Researcher: What is the target, and where does the nanobody sit on it?

Modeller: It is the bacterial sulfur carrier subunit of molybdopterin synthase. The site spans a face of strands and loops, the edge of a helix and the C-terminal tail. The structures and every change in binding are computed, with nothing measured.

Researcher: Here is the target sequence: MQIEIEYFALLREEAGCASETIELQQPTPAAVYACLNERHAFSLPAARLRVAVNDRFTEWNTQLDDGDRVVFIPPVAGG

And the starting nanobody: EVQLVESGGGLVQPGGSLRLSCAASGRTFSIRYMGWFRQAPGQEREFVALISWRTGDTDYSDSAKGRFTISRDNAKNTVYLQMNSLKPEDTGVYFCAAFVGGDDGKEYWGQGTQVTVSS

Co-folded model of the target and the binder:
């Protein structure tokens, strides 16, 4: 299952890219963020973020489908 | 580049209401999300409300839900926060934010507007 990620603000800076695609089995937004955090060592915990899937705000434990676009919105500016 | 100008803050008694406005100007066509965050002295900036520009979907913090309403005027590139039943805990500087997508994607923040809820 492929998940598309779009980054804003501090997360974009820490990831070093505006977007990326990852592959996970039956993920939730929480599982996606945990995986990305292992790769990028983000400075913000999930509790500080808001999450949207396909431009609609969701819970962190919702089931994602193949090709979903996930956005994490942090409360702070980059840099 | 996007510029954000907040207005509508002030001093209000508990139980009162305020309406915040945030006007966006500049290269606004790439805005994906807009919203409000707040910061009390000695605390980290915290989420209040967000609106998805494309879908109109909204999101609220637990403390805002049921009391605050975010809305938008697409023609004016303006977002509003209607705050009802205000409490002293709502005191802080309220910042408007815009999250821009695409290769040049970036976030923009306004200067902040002070909201003080005190008897």
């Amino acid at each position: 299952m492929q998940i598309e990620i779009e980054y804003f603000a501090l997360l974009r800076e820490e990831a070093g890219c505006a977007s990326e695609t990852i592959e996970l089995q039956q993920p939730t937004p929480a599982a996606v963020y945990a995986c990305l955090n292992e790769r990028h060592a983000f400075s913000l915990p999930a509790a500080r973020l808001r999450v949207a899937v396909n431009d609609r705000f969701t819970e962190w434990n919702t089931q994602l489908d193949d090709g979903d676009r996930v956005v994490f919105i942090p409360p702070v500016a980059g840099g | 580049e996007v510029q954000l100008v907040e207005s509508g803050g002030g001093l209000v008694q508990p139980g009162g209401s305020l309406r915040l406005s945030c006007a966006a100007s500049g290269r606004t066509f790439s805005i994906r999300y807009m919203g409000w965050f707040r910061q009390a002295p000695g605390q980290e900036r915290e989420f209040v409300a967000l609106i998805s520009w494309r879908t109109g979907d909204t999101d609220y913090s637990d403390s805002a839900k049921g009391r605050f309403t975010i809305s938008r005027d697409n023609a004016k590139n303006t977002v509003y926060l209607q705050m009802n039943s205000l409490k002293p805990e709502d005191t802080g500087v309220y910042f408007c934010a815009a999250f821009v997508g695409g290769d040049d994607g970036k976030e923009y923040w306004g200067q902040g507007t002070q909201v003080t809820v005190s008897s």

Numbering runs sequentially along each chain, without an antibody scheme. The nanobody's Leu50, in CDR2, rests against target Arg50, Phe57 and Ile73. Does mutating leucine 50 to phenylalanine tighten its hold?

Modeller: Seemingly not; the predicted grip loosens. The ring keeps target Phe57 and Ile73 but loses Arg50, so leucine's smaller, branched shape probably fits better. The starting design remains the current lead.

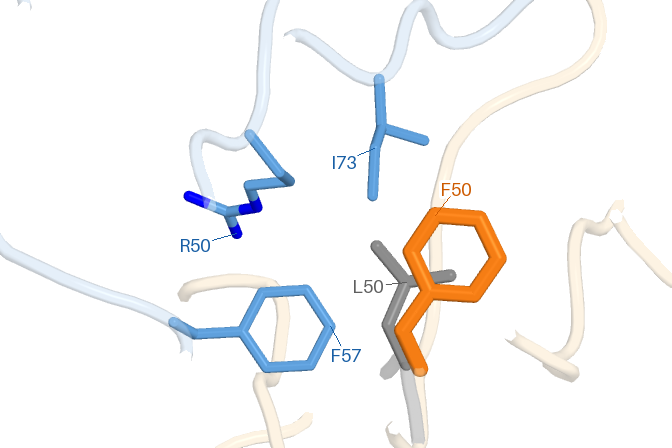
Leucine 50 to phenylalanine beside target Arg50, Phe57 and Ile73, with the old side chain gray, the new one orange and the target blue. Only one of the repeated predictions is pictured each time, with dashes for its possible hydrogen bonds; the text counts only contacts that most of the models share.

Researcher: In CDR3, Val100 grazes target Phe8, and Gly105's backbone hydrogen-bonds to target Arg12. Is valine 100 to methionine with glycine 105 to tryptophan tighter or looser?

Modeller: Neither; it is predicted to bind about as well, so the lead stays. Met100 remains peripheral. Trp105 keeps the backbone bond, covers target Glu6, Phe8 and Ala18, and bonds to the target's Tyr7 backbone. However, binder Arg32 leaves target Phe8 and binder Glu107 leaves target Ala77, perhaps cancelling the gain.

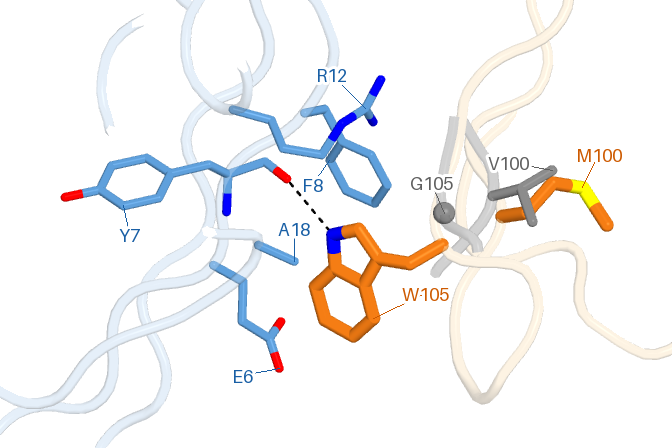
Glycine 105 to tryptophan and valine 100 to methionine near target Glu6, Phe8, Arg12 and Ala18.

Researcher: Tyr33, in CDR1, lies against target Phe8, Ala52, Phe57, Val71 and Ile73 and hydrogen-bonds to Asp55. Phe99, in CDR3, meets target Phe8 and Ile73. What is the impact of combining tyrosine 33 to tryptophan, leucine 50 to phenylalanine, phenylalanine 99 to asparagine and glycine 105 to aspartate?

Modeller: Predicted binding strength falls sharply, and the variant has no reliable placement. Crowding the hydrophobic patch while removing a ring from it could be responsible, but the mutations cannot be separated.

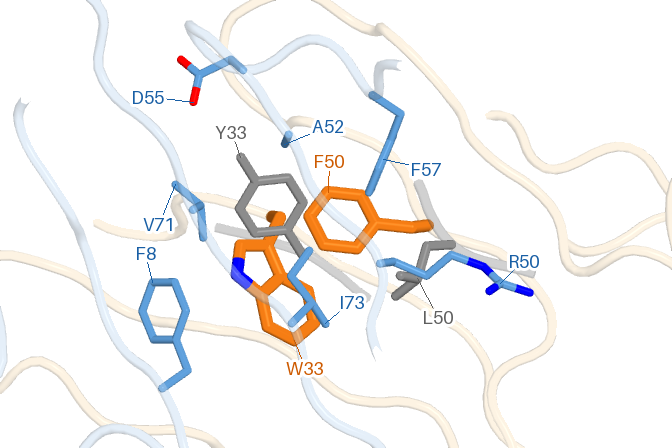
Tyrosine 33 to tryptophan and leucine 50 to phenylalanine near target Phe8, Phe57 and Ile73.

Researcher: Ser52, in CDR2, hydrogen-bonds to the backbone of target Asp55. Does serine 52 to glycine, with leucine 50 to aspartate at the hydrophobic patch, favour binding?

Modeller: It strongly disfavours it in the prediction, leaving the pose uncertain. Burying a charge against target Phe57 and Ile73 is probably costly, and glycine has no hydroxyl for that bond. The lead is unchanged.

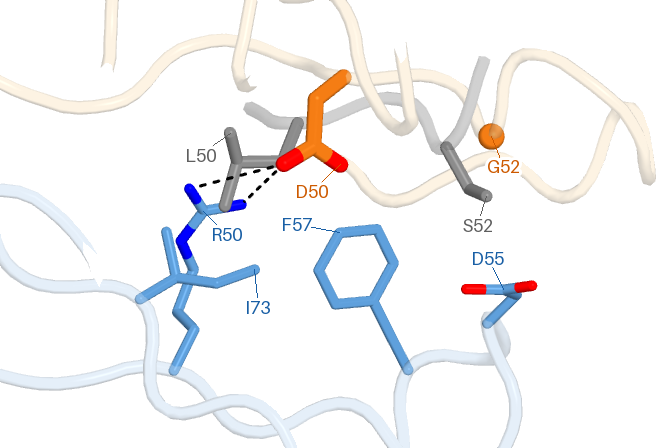
Leucine 50 to aspartate and serine 52 to glycine near target Arg50, Asp55, Phe57 and Ile73.

Researcher: Like Ser52, Thr55 bonds to the target's Asp55 backbone. Binder Asp57 contacts target Arg56 and Phe57, bonding to the latter's backbone, and Lys106 brushes target Arg12. Do serine 52 to asparagine, threonine 55 to serine, aspartate 57 to isoleucine and lysine 106 to tyrosine together hold more tightly?

Modeller: Seemingly not; the modelled grip is far looser. Asn52 keeps its bond, but Ser55 and Ile57 lose theirs, and binder Arg54 loses its salt bridge to target Asp55. Tyr106 only skims target Phe8. CDR2's polar attachment seems to come undone, and the variant is dropped.

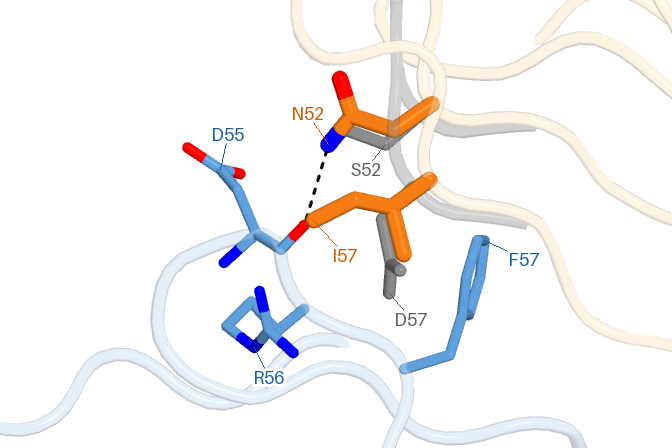
Aspartate 57 to isoleucine and serine 52 to asparagine beside target Asp55, Arg56 and Phe57.

Researcher: Tyr33 and Ser52 both hydrogen-bond to target Asp55. Would tyrosine 33 to arginine with serine 52 to aspartate bind more tightly or more loosely?

Modeller: Far more loosely, by prediction, with no dependable pose. Arginine would bring charge into the hydrophobic patch, and aspartate would face the target's acidic Asp55. Either could hurt, and neither is kept.

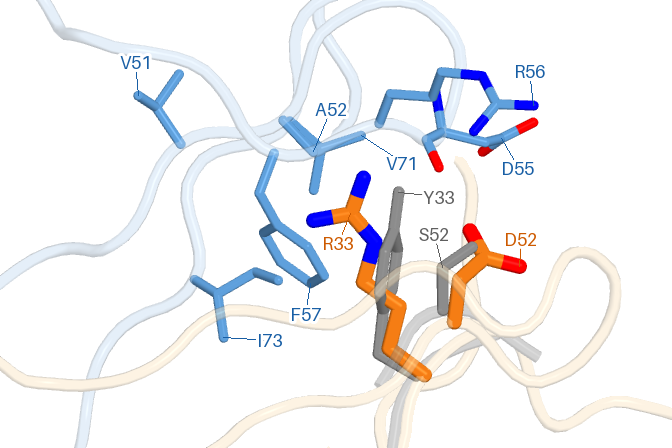
Tyrosine 33 to arginine and serine 52 to aspartate, overlaid on the lead's pose near target Ala52, Asp55, Phe57 and Ile73.

Researcher: Phe99 sits on target Phe8 and Ile73, while Gly105 offers only its backbone to target Arg12. What is the impact of phenylalanine 99 to tyrosine with glycine 105 to tyrosine?

Modeller: Predicted binding strength increases, making this the current lead. Tyr99 keeps its packing and adds a hydrogen bond to the target's Pro74 backbone. Tyr105 covers target Glu6, Phe8 and Ala18, bonds to Glu6, and pairs backbones with Ala9. Both rings combine packing with a polar anchor, so either may contribute.

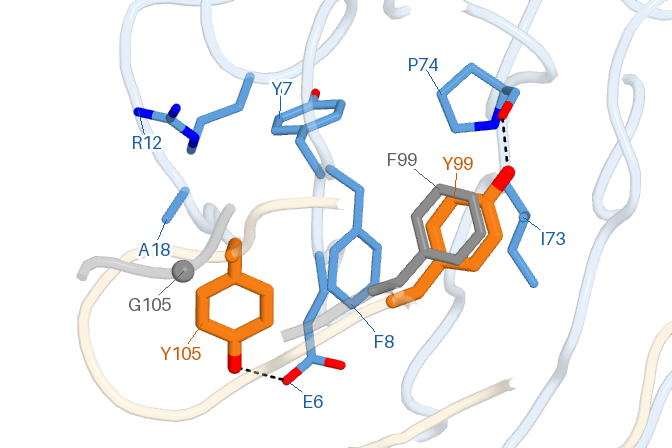
Glycine 105 to tyrosine and phenylalanine 99 to tyrosine near target Glu6, Phe8, Ala18, Ile73 and Pro74.

Researcher: Asp57 still touches target Arg56 and Phe57. Does aspartate 57 to serine favour or disfavour binding?

Modeller: It is predicted to do neither, so the lead keeps aspartate. Serine stops packing against target Phe57 but preserves the bond to its backbone and the Arg56 contact, which may suffice. Elsewhere, binder Glu44 loses its salt bridge to target Arg48, and binder Trp109 leaves target Pro75.

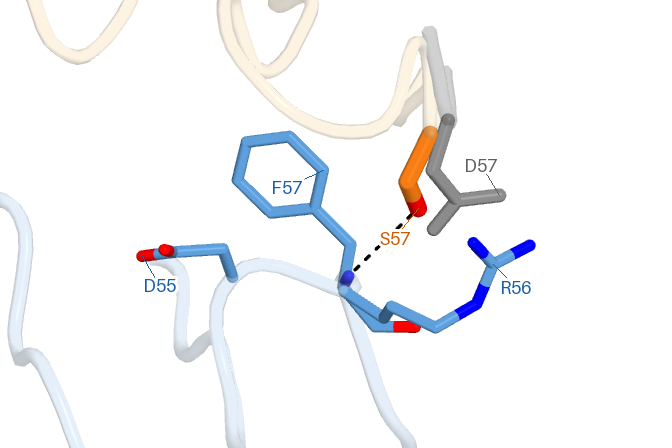
Aspartate 57 to serine beside target Asp55, Arg56 and Phe57.

Researcher: In this lead, Tyr33 meets target Ala52, Phe57 and Ile73 and bonds to Asp55. Does tyrosine 33 to methionine hold on more tightly?

Modeller: Seemingly not; the computed grip loosens. Methionine retains target Phe57 and Ile73 but loses Ala52 and the hydrogen bond. Hydrophobicity alone appears insufficient, and tyrosine stays.

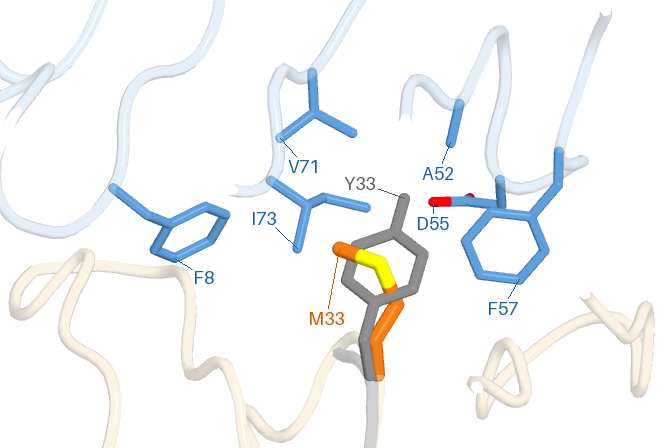
Tyrosine 33 to methionine near target Ala52, Asp55, Phe57 and Ile73.

Researcher: Ser52 and Asp57 bond to the target backbone, Gly101 grazes target Phe8, and Tyr105 covers target Glu6, Phe8 and Ala18. Is a variant with serine 52 to histidine, aspartate 57 to valine, glycine 101 to leucine and tyrosine 105 to asparagine tighter or looser?

Modeller: Looser than the lead, according to the prediction. Leu101 gains target Glu6 and Phe8, and Asn105 bonds to target Glu6 and nearby backbone. But His52 and Val57 lose their backbone bonds, while binder Arg32 and Arg54 lose salt bridges to target Glu6 and Asp55, respectively. Those losses probably outweigh the gains.

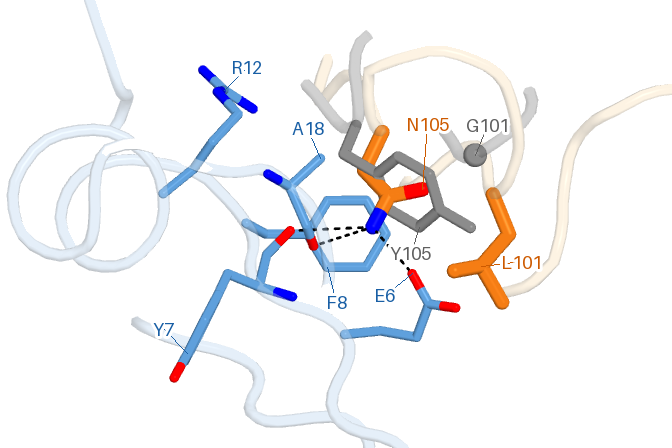
Tyrosine 105 to asparagine and glycine 101 to leucine near target Glu6, Tyr7, Phe8 and Ala18.

Researcher: In CDR3, Asp103 has no stable contact, Asp104's backbone bonds to target Arg12, and Tyr105 bonds to target Glu6. What is the impact of aspartate 103 to glutamate, aspartate 104 to serine and tyrosine 105 to arginine, plus aspartate 57 to serine beside target Phe57?

Modeller: Predicted binding strength increases, and all are carried forward. Arg105 lies along target Tyr7, Phe8, Arg12 and Ala18, keeps the backbone pairing with Ala9, and forms a salt bridge with Glu6. Glu103 takes over the backbone bond to target Arg12 from position 104, and Ser57 keeps its own bond. Arginine's length and charge plausibly suit this spot, though its share is not isolated.

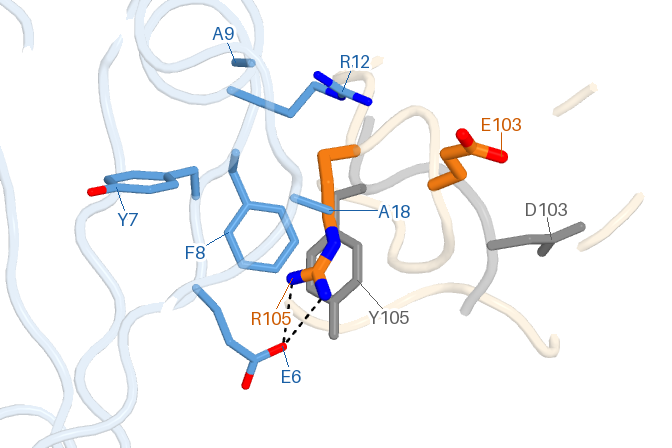
Tyrosine 105 to arginine and aspartate 103 to glutamate near target Glu6, Phe8, Ala9 and Arg12.

Researcher: Ser57 now touches target Arg56 and bonds to the Phe57 backbone. Does reverting serine 57 to aspartate favour binding?

Modeller: It disfavours it in the model, so serine stays. Aspartate keeps those contacts and regains packing on target Phe57, so contacts don't explain the drop. The same exchange was neutral earlier, suggesting that the preference depends on the rest of the binder.

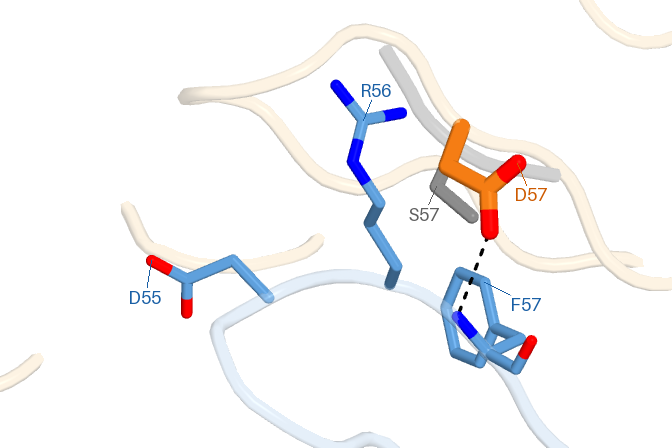
Serine 57 to aspartate beside target Asp55, Arg56 and Phe57.

Researcher: Tyr33 fills the hydrophobic patch, and Asp59, in CDR2, touches target Phe57 and forms a salt bridge with Arg50. Does tyrosine 33 to threonine with aspartate 59 to isoleucine grip more tightly?

Modeller: Seemingly not; the predicted hold is much weaker, and the lead stands. Threonine scarcely reaches target Phe57 and Ile73 and loses the Asp55 bond. Isoleucine touches target Arg50 and Phe57 but cannot pair charges. Both losses probably matter.

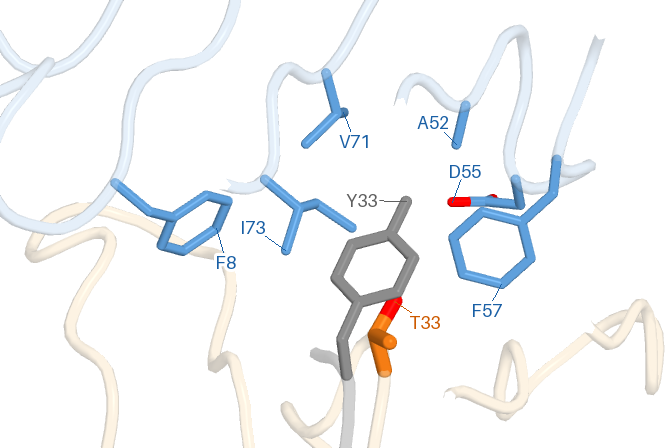
Tyrosine 33 to threonine near target Phe8, Asp55, Phe57 and Ile73.

Researcher: Glu107, in CDR3, rests on target Ala9 and Ala77. Is glutamate 107 to methionine tighter or looser?

Modeller: It is predicted to be tighter and becomes the current lead. Methionine keeps those contacts and adds target Pro75 and Val76. A flexible, uncharged side chain probably suits this nonpolar tail better than a carboxylate does.

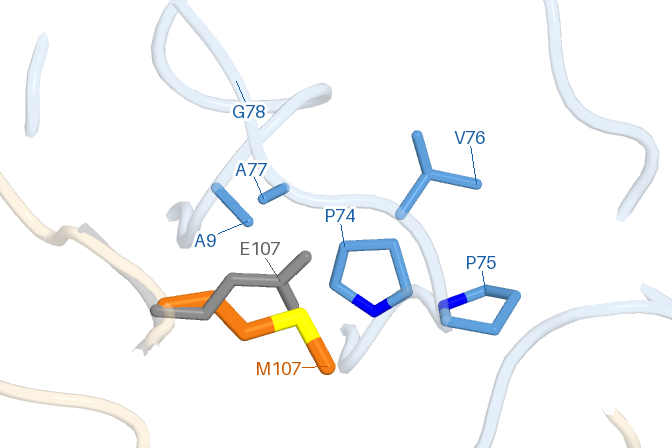
Glutamate 107 to methionine beside target Ala9, Pro75, Val76 and Ala77.

Researcher: Glu103 bonds to target Arg12 through its backbone. What is the impact of glutamate 103 to isoleucine?

Modeller: Predicted binding strength is essentially unaffected, so glutamate stays. Isoleucine makes the same backbone bond, which likely explains why the side chain matters little.

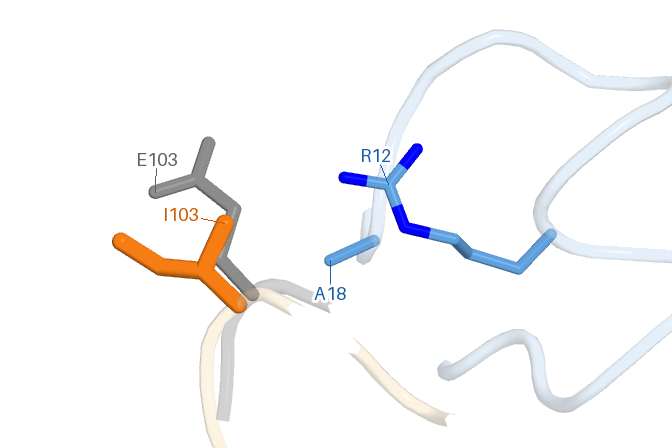
Glutamate 103 to isoleucine near target Arg12 and Ala18.

Researcher: Arg54, in CDR2, forms a salt bridge with target Asp55 but sits near target Arg69. Does arginine 54 to serine, with glutamate 103 to aspartate beside target Arg12, favour binding?

Modeller: It makes little predicted difference, and the lead holds. Ser54 gives up the bridge but removes the like-charge pairing, while Asp103 keeps its backbone bond and adds a bridge to target Arg12. These effects may balance.

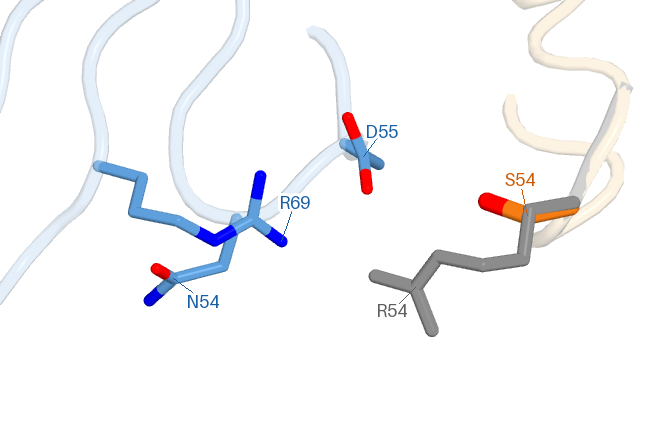
Arginine 54 to serine near target Asn54, Asp55 and Arg69.

Researcher: Which design comes out best overall?

Modeller: The lead carrying Ser57, Tyr99, Glu103, Ser104, Arg105 and Met107. It is predicted to bind far better than the start, with a confidently modelled interface.

Its sequence is: EVQLVESGGGLVQPGGSLRLSCAASGRTFSIRYMGWFRQAPGQEREFVALISWRTGSTDYSDSAKGRFTISRDNAKNTVYLQMNSLKPEDTGVYFCAAYVGGESRKMYWGQGTQVTVSS

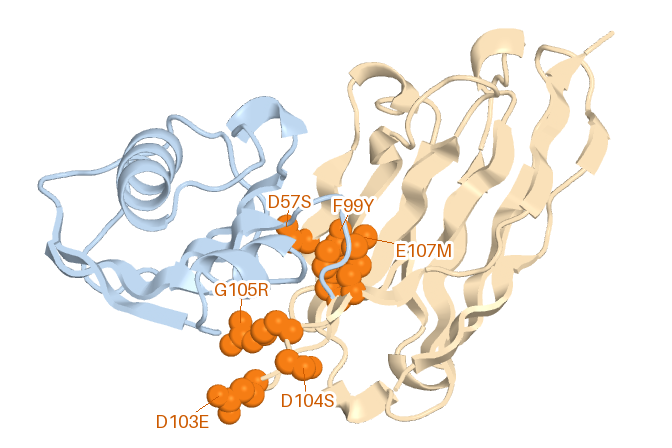
The final complex, with the target pale blue, the binder pale orange and side chains that differ from the start as orange spheres.

Researcher: So what does this target want from a binder?

Modeller: The predictions favour binder Tyr33, Leu50 and an aromatic residue at 99 over the hydrophobic patch around target Phe8, Phe57 and Ile73, with the tyrosine hydroxyls reaching polar partners at its rim. Along the target's Asp55 to Phe57 loop, they favour small hydrogen-bonding side chains, namely binder Ser52, Thr55 and Ser57, with binder Asp59 facing target Arg50.

In CDR3, the best design uses a long, positive side chain at 105 to reach target Glu6 and a nonpolar one at 107 against the tail, while 103 tolerates different side chains. The predictions argue against replacing Tyr33, putting a ring at 50, bringing charge into the hydrophobic patch or giving up CDR2's bonds to the target backbone, although the last two lessons rest on combined mutations.